Engineer: The target is a barstar family protein from Sphingomonadaceae, with this sequence: MRTIELDASNWRSFPDFYEALLAGLGAPDWHGRNLDALIDSMVYGGINTIERPFRIQVIGVATAGKDAVDELRNAIVALVEEGAECVISGDCASIEIGPAGKAD

The starting antibody Fv is: VH: QVQLVQSGAEVKKPGSSVKVSCKASGGKKKRLAISWVRQAPGQGLEWMGGIIIRYGTTNYAQKFQGRVTITADESTSTAYMELSSLRSEDTAVYYCARVARYELRYLDIWGQGTMVTVSS VL: DIQMTQSPSTLSASVGDRVTITCRASRDGSKHFAWYQQKPGKAPKLLIYLASNLHSGVPSRFSGSGSGTEFTLTISSLQPDDFATYYCQQGDYNLPLTFGGGTKVEIK

Predicted complex (target, then binder):
Amino acid sequence: MRTIELDASNWRSFPDFYEALLAGLGAPDWHGRNLDALIDSMVYGGINTIERPFRIQVIGVATAGKDAVDELRNAIVALVEEGAECVISGDCASIEIGPAGKAD
Amino acid sequence: QVQLVQSGAEVKKPGSSVKVSCKASGGKKKRLAISWVRQAPGQGLEWMGGIIIRYGTTNYAQKFQGRVTITADESTSTAYMELSSLRSEDTAVYYCARVARYELRYLDIWGQGTMVTVSS
Amino acid sequence: DIQMTQSPSTLSASVGDRVTITCRASRDGSKHFAWYQQKPGKAPKLLIYLASNLHSGVPSRFSGSGSGTEFTLTISSLQPDDFATYYCQQGDYNLPLTFGGGTKVEIK
């Protein structure tokens, strides 16, 4: 399983979250910077260079700006609803997207 | 596979409203998005708007803003398009279609179409 | 909104001909471009998405290309089943979907 590490310590606002995450995923420059776009590419695939299964590991969350952390949290809530395994605890967060199922 | 089945043909008088249904079956996608596209006789395709059924979030073409209302019932996987203040120019086949992927913005599965005739 | 200019509006061709249909967008957008085929009395069918990707089950004689403001659909060797009307569609991110005016491919 591929793991992508992101350092959130210099994130100020929610655009910083998208910039870092999309770069880590190898997203095309036309990729939307909103939760619906993120779910579409991360869960259903075929858009980003990184394909499931993968893990996103975020460090430095405690020093990140509130606006960016709020969007990370919103993304985690949305991704958990889509079946991702996510944890946010202290200074770290983890998002794991397992293998695609046949019904997907 | 998702299949889209629309309600039957309608004949309406000018000034009235029409509500067309589009029932999705056979899929399990939680973020099912439906677009509405109409086609007047002998004319091209015209996008009206769309909805993400689970969340009820809508987007409308500017031309139809204020006359079209798109709604959904998640429990039945059904989208609805209501067009008000009908005129003869609204005579058309109304299609629903699935937006295959939110990011990719193409329509891969289409309903059979619903003919709406507006005449006095 | 992006205006879509599709040409030609009508095209007469014979079985075996190479057919090219062009669609121009009023401004530079993304590769969110699709092509549809429609036969009389039927719903449109998706042929091409993201400018050049063949939809599942579409014959390889269909191809799409383009970027920026100009996109083309090519049928390398026209077959009897290909006499239909073709529409381009732009779906640039955060904009309404827009369709070209259509190209009717008729038997010569």

Analyst: Everything said here about structures and binding comes from computed predictions, not from measurement.

Engineer: With the heavy (H:) and light (L:) chains each numbered sequentially, what does H:Arg101Pro in CDR-H3 do?

Analyst: The starting design has no reliable placement on the target, so the arginine has no assignable contacts. The mutation is predicted to destabilize the complex and is dropped. The placement stays uncertain, leaving no structural explanation.

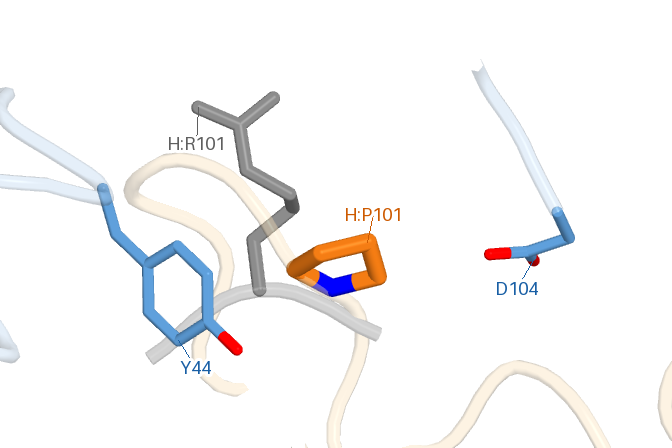
H:Arg101Pro near target Tyr44 and Asp104, with the earlier binder overlaid on the new pose, the old side chain gray, the new one orange and target residues blue. These views use one predicted model apiece and draw its polar contacts as dashes; the discussion ignores those that don't recur across predictions.

Engineer: What about H:Arg101Leu?

Analyst: Again the arginine has no known partner. This variant is expected to be a weaker binder, so the starting design remains the current lead. No dependable pose emerges, though losing the positive charge may be what hurts both replacements.

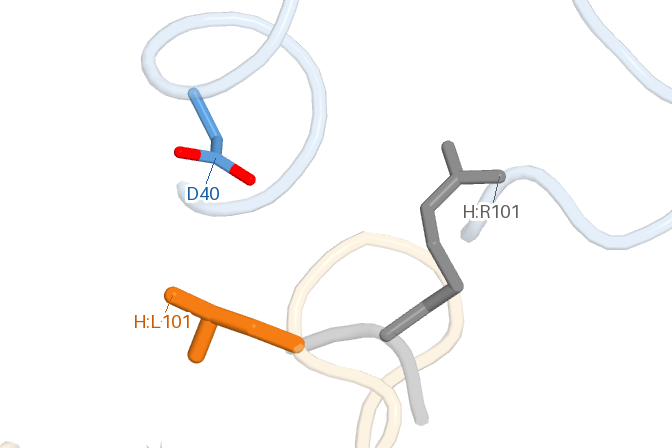
H:Arg101Leu near target Asp40, with the earlier binder overlaid on the new pose.

Engineer: And L:Tyr93Ser in CDR-L3?

Analyst: The tyrosine's contacts are likewise unknown. Predicted affinity is essentially unchanged, and the mutation is not kept. Neither version docks convincingly, so this says little about the position.

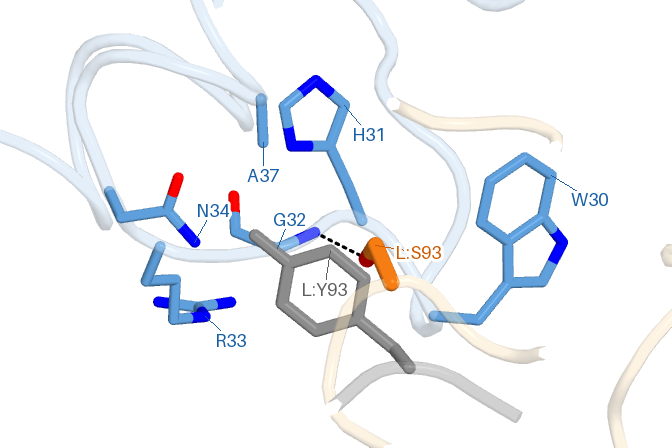
L:Tyr93Ser beside target Trp30, His31, Gly32, Arg33 and Asn34.

Engineer: How does H:Arg31Tyr + H:Ile52Val + H:Arg101Lys fare?

Analyst: These span the three heavy-chain CDRs, still without trustworthy contacts. Together they are expected to reduce affinity and are set aside. The pose remains unresolved. Lysine keeps the charge at H:101, but the accompanying mutations prevent judging it separately.

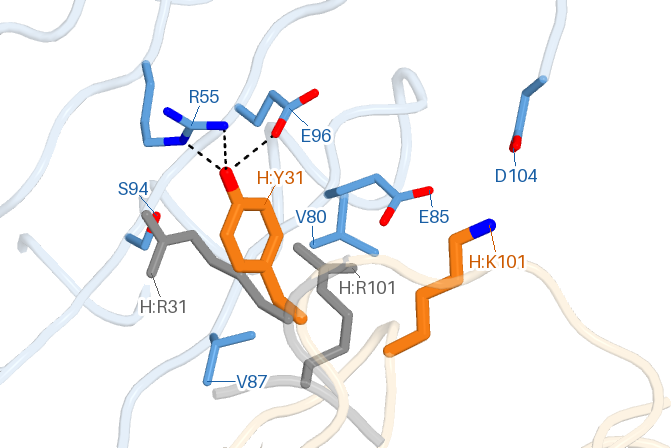
H:Arg31Tyr and H:Arg101Lys, with the earlier binder overlaid on the new pose and target residues including Arg55, Glu85, Glu96 and Asp104.

Engineer: What happens with L:Asp92Tyr?

Analyst: This CDR-L3 aspartate has no established contact. The mutation is predicted to stabilize the complex, and the variant becomes the current lead. A credible pose now appears, with L:Tyr92 against target Trp30. An aromatic ring probably suits that exposed indole better than a carboxylate does, especially with target Asp29 next door.

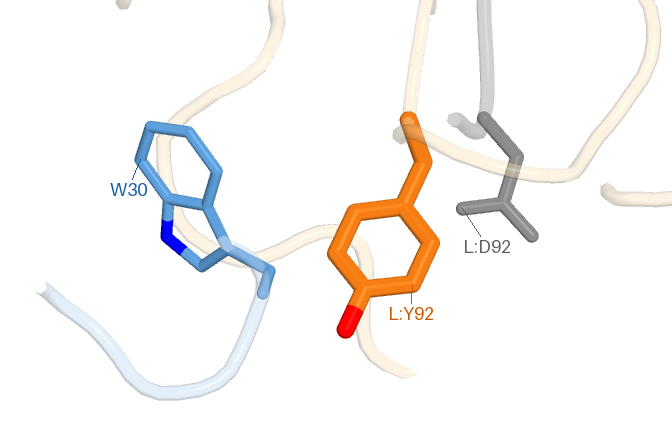
L:Asp92Tyr beside target Trp30.

Engineer: On that lead, what does L:Tyr93Gly do?

Analyst: The tyrosine only grazes target Trp30. A weaker binder is expected, so tyrosine stays. The pose becomes uncertain again. So light a contact hardly explains that, though glycine may loosen the loop in this setting.

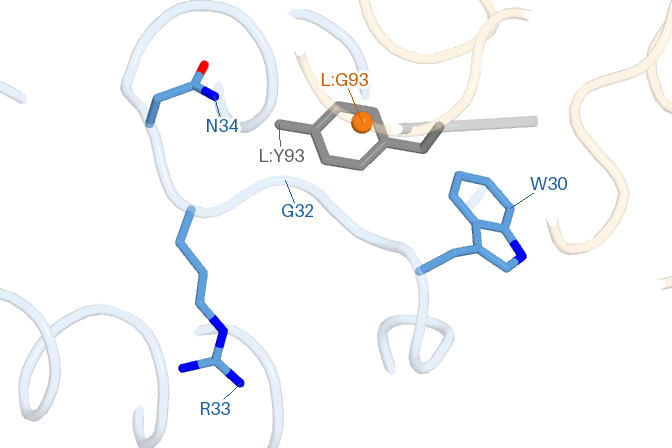
L:Tyr93Gly with target Trp30, Gly32, Arg33 and Asn34.

Engineer: What about H:Tyr102Pro + L:Ser30Lys + L:Tyr93Gly?

Analyst: H:Tyr102 in CDR-H3 rests on target Asp36, and its backbone hydrogen-bonds to Asp40. L:Ser30 in CDR-L1 and L:Tyr93 just brush target Trp30. The combination is predicted to destabilize the complex greatly and is discarded. No reliable pose survives. The glycine is already unfavorable alone on this lead, but the other mutations' shares cannot be separated.

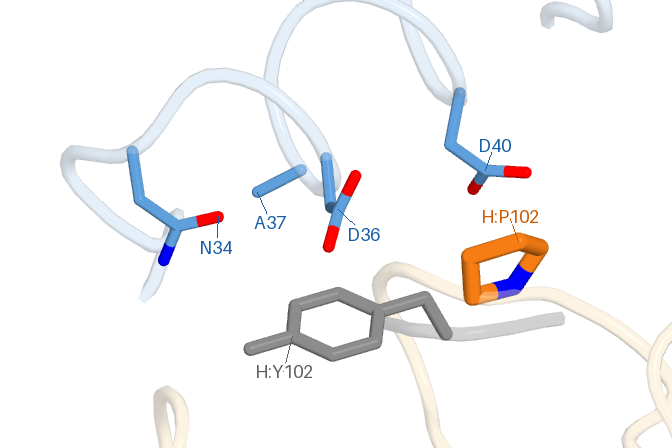
H:Tyr102Pro with target Asn34, Asp36, Ala37 and Asp40.

Engineer: And H:Glu103Asn + L:His32Pro?

Analyst: H:Glu103 in CDR-H3 lies against target Trp30, Ala37, Asp40 and Ile47. It hydrogen-bonds to the Gly32 backbone and, through its own backbone, to Asp40. L:His32 in CDR-L1 touches target Trp30. The pair is expected to enhance affinity, and both mutations enter the current lead.

H:Asn103 keeps those hydrogen bonds, adds bonds to target Asp40 and the Ala37 backbone, and trades Trp30 for His31. L:Pro32 still meets target Trp30, joined by H:Leu104 and L:Leu50, while L:Tyr92 slips off it. Replacing an acid beside target Asp40 with a neutral hydrogen-bond donor plausibly helps, although the proline may contribute too.

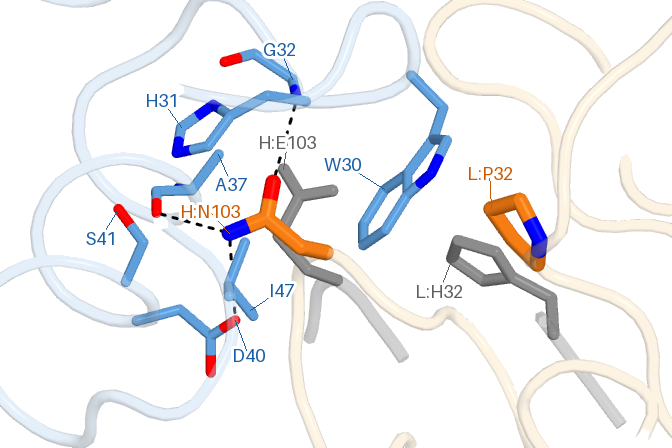
H:Glu103Asn and L:His32Pro with target Trp30, His31, Gly32, Ala37, Asp40 and Ile47.

Engineer: What does H:Leu104Phe + L:Pro32Arg + L:Tyr92Arg give?

Analyst: H:Leu104 in CDR-H3 and L:Pro32 both sit against target Trp30, while L:Tyr92 has no consistent contact at this point. This is expected to be a much weaker binder, and the lead stands. The model no longer settles on a pose. Two long, charged side chains may disrupt the nonpolar surroundings of the tryptophan, but no single mutation can be blamed.

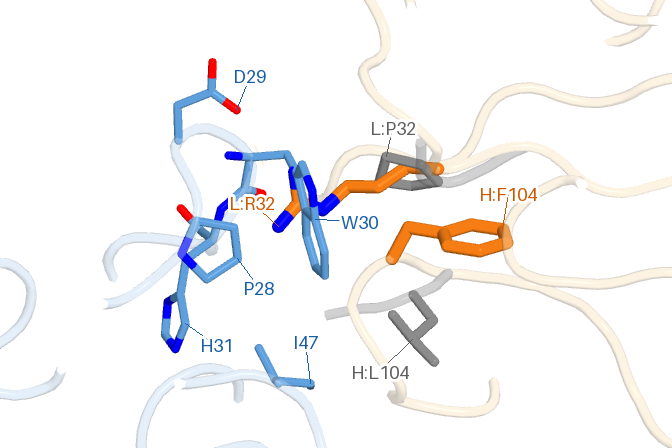
H:Leu104Phe and L:Pro32Arg, overlaid on the earlier design's pose, with target Asp29, Trp30, His31 and Ile47.

Engineer: And H:Leu104Phe alone?

Analyst: The leucine contacts target Trp30. Swapping it is predicted to destabilize the complex, so it stays. H:Phe104 reaches both target Trp30 and Ile47, and L:Tyr92 returns to Trp30. These added contacts do not explain the loss; perhaps the larger ring fits awkwardly among its present neighbors.

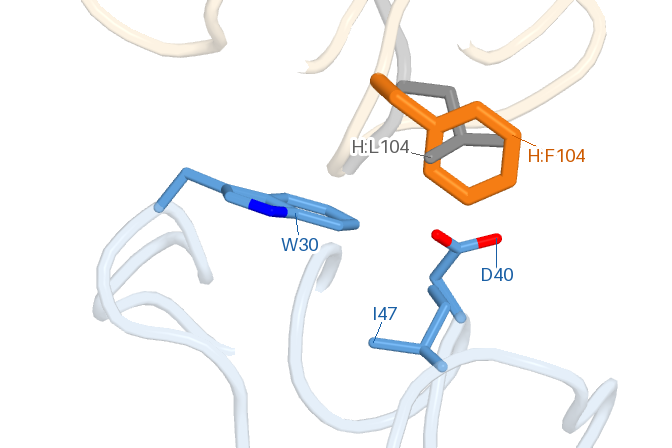
H:Leu104Phe with target Trp30, Asp40 and Ile47.

Engineer: What about H:Lys30Arg in CDR-H1?

Analyst: The lysine hydrogen-bonds to the backbone of target Glu81. Affinity is expected to stay about the same, and the lysine is retained. Arginine makes the same bond, so either long, basic side chain seems able to serve here.

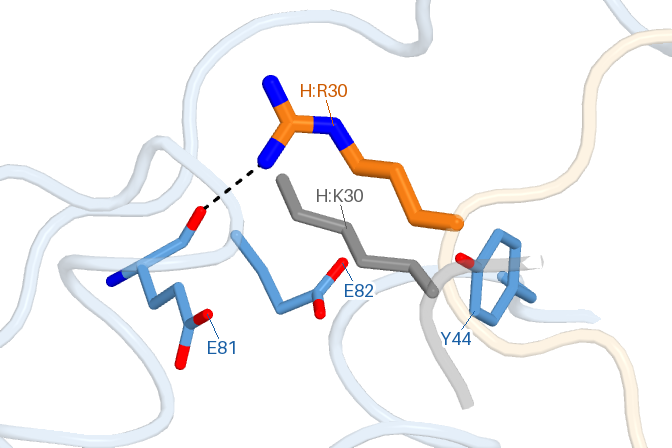
H:Lys30Arg with target Tyr44, Glu81 and Glu82.

Engineer: How does H:Lys28Met + H:Arg101Met + H:Asn103Tyr turn out?

Analyst: H:Lys28 in CDR-H1 touches target Asp104. H:Arg101 forms a salt bridge with target Asp40, leans on Tyr44 and bonds to the Asp40 and Gly45 backbones. H:Asn103 holds its network with target Gly32, Ala37 and Asp40. A large drop in affinity is predicted, and none of the mutations is kept.

The binder loses its defined placement. Methionine cannot form the salt bridge, and tyrosine is probably too bulky for the asparagine's niche, so the set likely dismantles the grip on target Asp40.

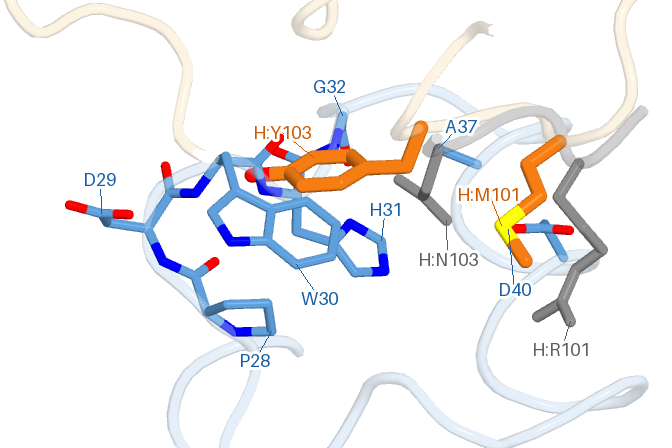
H:Asn103Tyr and H:Arg101Met, overlaid on the earlier design's pose, with target Trp30, His31, Gly32, Ala37 and Asp40.

Engineer: What about H:Asn103Gly + L:Tyr93Phe?

Analyst: Besides its hydrogen bonds, H:Asn103 nestles against target His31, Ala37, Asp40 and Ile47. L:Tyr93 now covers target Trp30, His31 and Gly32. The pair is expected to reduce affinity, leaving the lead unchanged.

H:Gly103 retains only the backbone bond to target Asp40, and L:Phe93 touches only Gly32. H:Arg31 also loses its salt bridge to target Glu82. Removing the amide is a likely cause, though the missing tyrosine hydroxyl may matter as well.

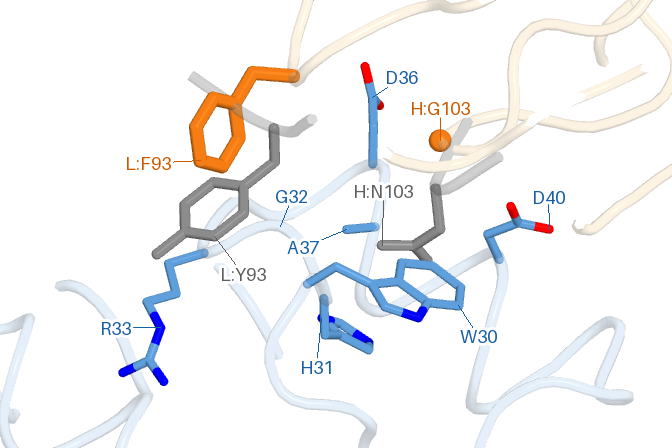
H:Asn103Gly and L:Tyr93Phe with target Trp30, His31, Gly32, Ala37 and Asp40.

Engineer: What does H:Tyr102Pro do by itself?

Analyst: The tyrosine lies across target Asn34, Asp36, Ala37 and Asp40, with a backbone hydrogen bond to Asp40. Proline is predicted to stabilize the complex and joins the current lead.

H:Pro102 touches just target Asp36 and Asp40 and gives up that bond. H:Asn103 gains a hydrogen bond to target His31, while H:Arg101 leaves Tyr44. The proline may hold CDR-H3 in a favorable shape. Its earlier poor showing came with other mutations and on a different lead.

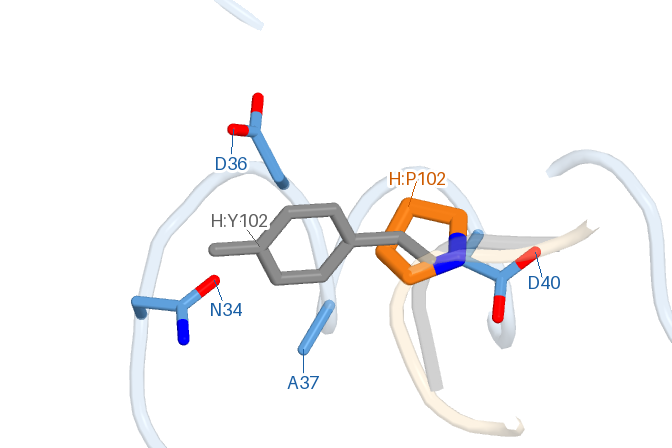
H:Tyr102Pro with target Asn34, Asp36, Ala37 and Asp40.

Engineer: And H:Leu104Phe + L:Tyr93Gly + L:Asn94Asp?

Analyst: H:Leu104 contacts target Trp30, L:Tyr93 rests on His31 and Gly32, and L:Asn94 in CDR-L3 has no regular partner. The variant is expected to be a stronger binder, so all three mutations carry forward.

H:Phe104 spans target Trp30 and Ile47, and L:Gly93 makes a backbone-to-backbone hydrogen bond with Trp30. L:Asp94 settles against target Gly32 and Arg33, bonding to the Arg33 backbone and to Asn34. The phenylalanine and glycine were each unfavorable alone on earlier leads, so context seems to matter. Glycine may make room for the ring and let the aspartate reach the target loop, but no step isolates this.

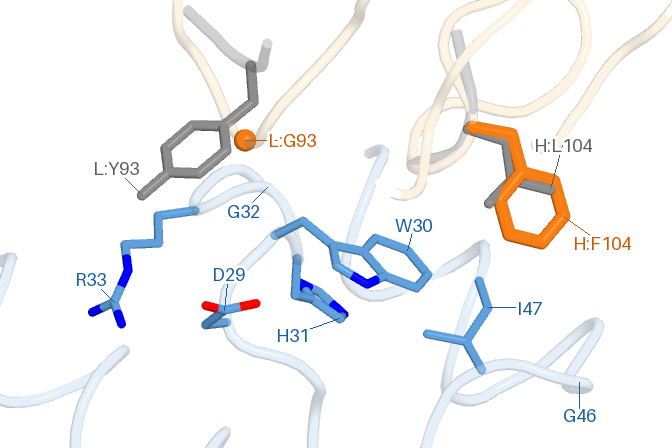
L:Tyr93Gly and H:Leu104Phe with target Trp30, His31, Gly32, Arg33 and Ile47.

Engineer: What happens with H:Asn103Ser + L:Tyr92Arg?

Analyst: H:Asn103 hydrogen-bonds to target His31, Asp40 and the Gly32 and Ala37 backbones. L:Tyr92 now packs against target Asp29 and Trp30, bonding to the side chain and backbone of Asp29. Predicted affinity falls sharply, and the pair is rejected.

H:Ser103 keeps the bonds to target Ala37 and Asp40 but loses His31 and Gly32. L:Arg92 touches only target Trp30, with no salt bridge to Asp29, and L:Asp94 loses its bond to the Arg33 backbone. Both mutations appear to loosen the hold on this target loop.

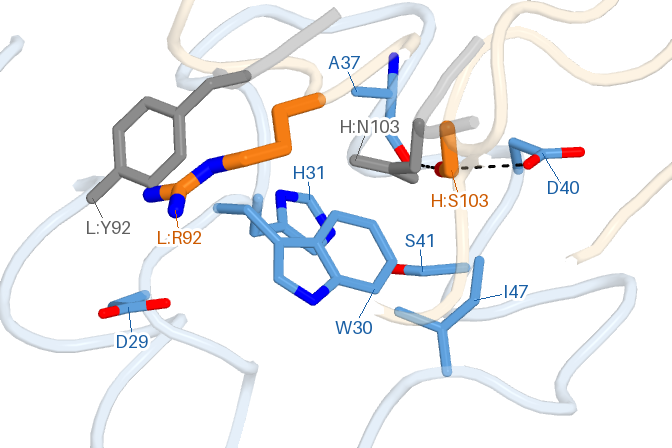
H:Asn103Ser and L:Tyr92Arg with target Asp29, Trp30, His31, Ala37 and Asp40.

Engineer: What about H:Lys30Arg + L:Ser30Lys + L:Phe33Leu?

Analyst: H:Lys30 now forms a salt bridge with target Glu82. L:Ser30 and L:Phe33, both in CDR-L1, make no lasting target contact. The set is predicted to destabilize the complex and is not adopted.

H:Arg30 keeps the bridge and bonds to the target Glu81 backbone, while L:Leu33 stays out of contact. L:Lys30 gains a salt bridge to target Asp29, but L:Tyr92 loses its packing and backbone bond there. The lysine may compete with the tyrosine, or the leucine may support CDR-L1 less well.

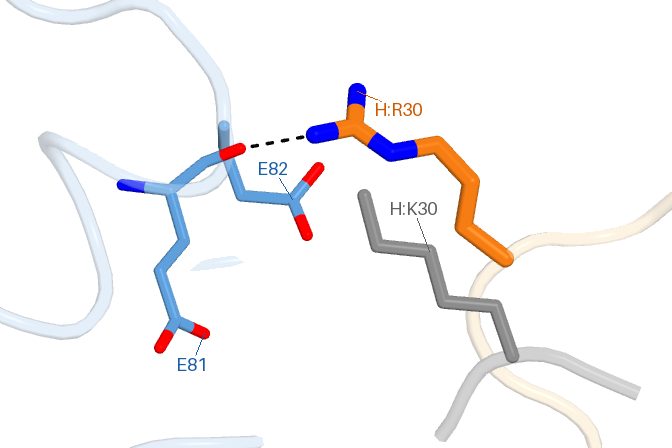
H:Lys30Arg with target Glu81 and Glu82.

Engineer: Which design is best overall?

Analyst: The one carrying H:Tyr102Pro + H:Glu103Asn + H:Leu104Phe + L:His32Pro + L:Asp92Tyr + L:Tyr93Gly + L:Asn94Asp. It has a confidently modelled interface and is expected to be a far stronger binder than the start. Its sequence is: VH: QVQLVQSGAEVKKPGSSVKVSCKASGGKKKRLAISWVRQAPGQGLEWMGGIIIRYGTTNYAQKFQGRVTITADESTSTAYMELSSLRSEDTAVYYCARVARPNFRYLDIWGQGTMVTVSS VL: DIQMTQSPSTLSASVGDRVTITCRASRDGSKPFAWYQQKPGKAPKLLIYLASNLHSGVPSRFSGSGSGTEFTLTISSLQPDDFATYYCQQGYGDLPLTFGGGTKVEIK

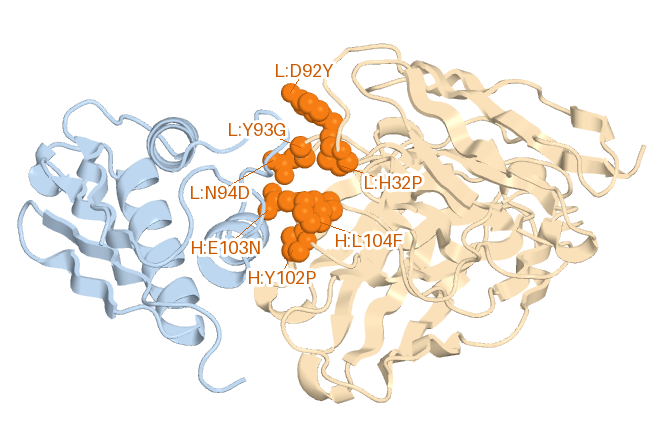
The whole final complex, with the target pale blue, the binder pale orange and side chains that differ from the start as orange spheres.

Engineer: So what does this target want from a binder?

Analyst: The predictions favor a CDR-H3 built around target Asp40: arginine at H:101 for the salt bridge, proline at H:102 against the helix, and asparagine at H:103, whose neutral amide also reaches the His31 and Gly32 loop.

They favor rings around target Trp30, supplied by H:Phe104, L:Pro32 and L:Tyr92, with the tyrosine also bonding to Asp29. L:Gly93 and L:Asp94 follow the target loop through Asn34, and are favored as a set with H:Phe104. Basic side chains at H:30, H:31 and H:54 pair with target Glu81 and Glu82, while H:Ile52 rests on Asp36.

The predictions argue against removing H:Arg101, and against combinations that replace H:Asn103 or put arginine at L:32 or L:92. They also caution against introducing H:Phe104 or L:Gly93 alone, and against assuming that an extra contact or salt bridge means a better design.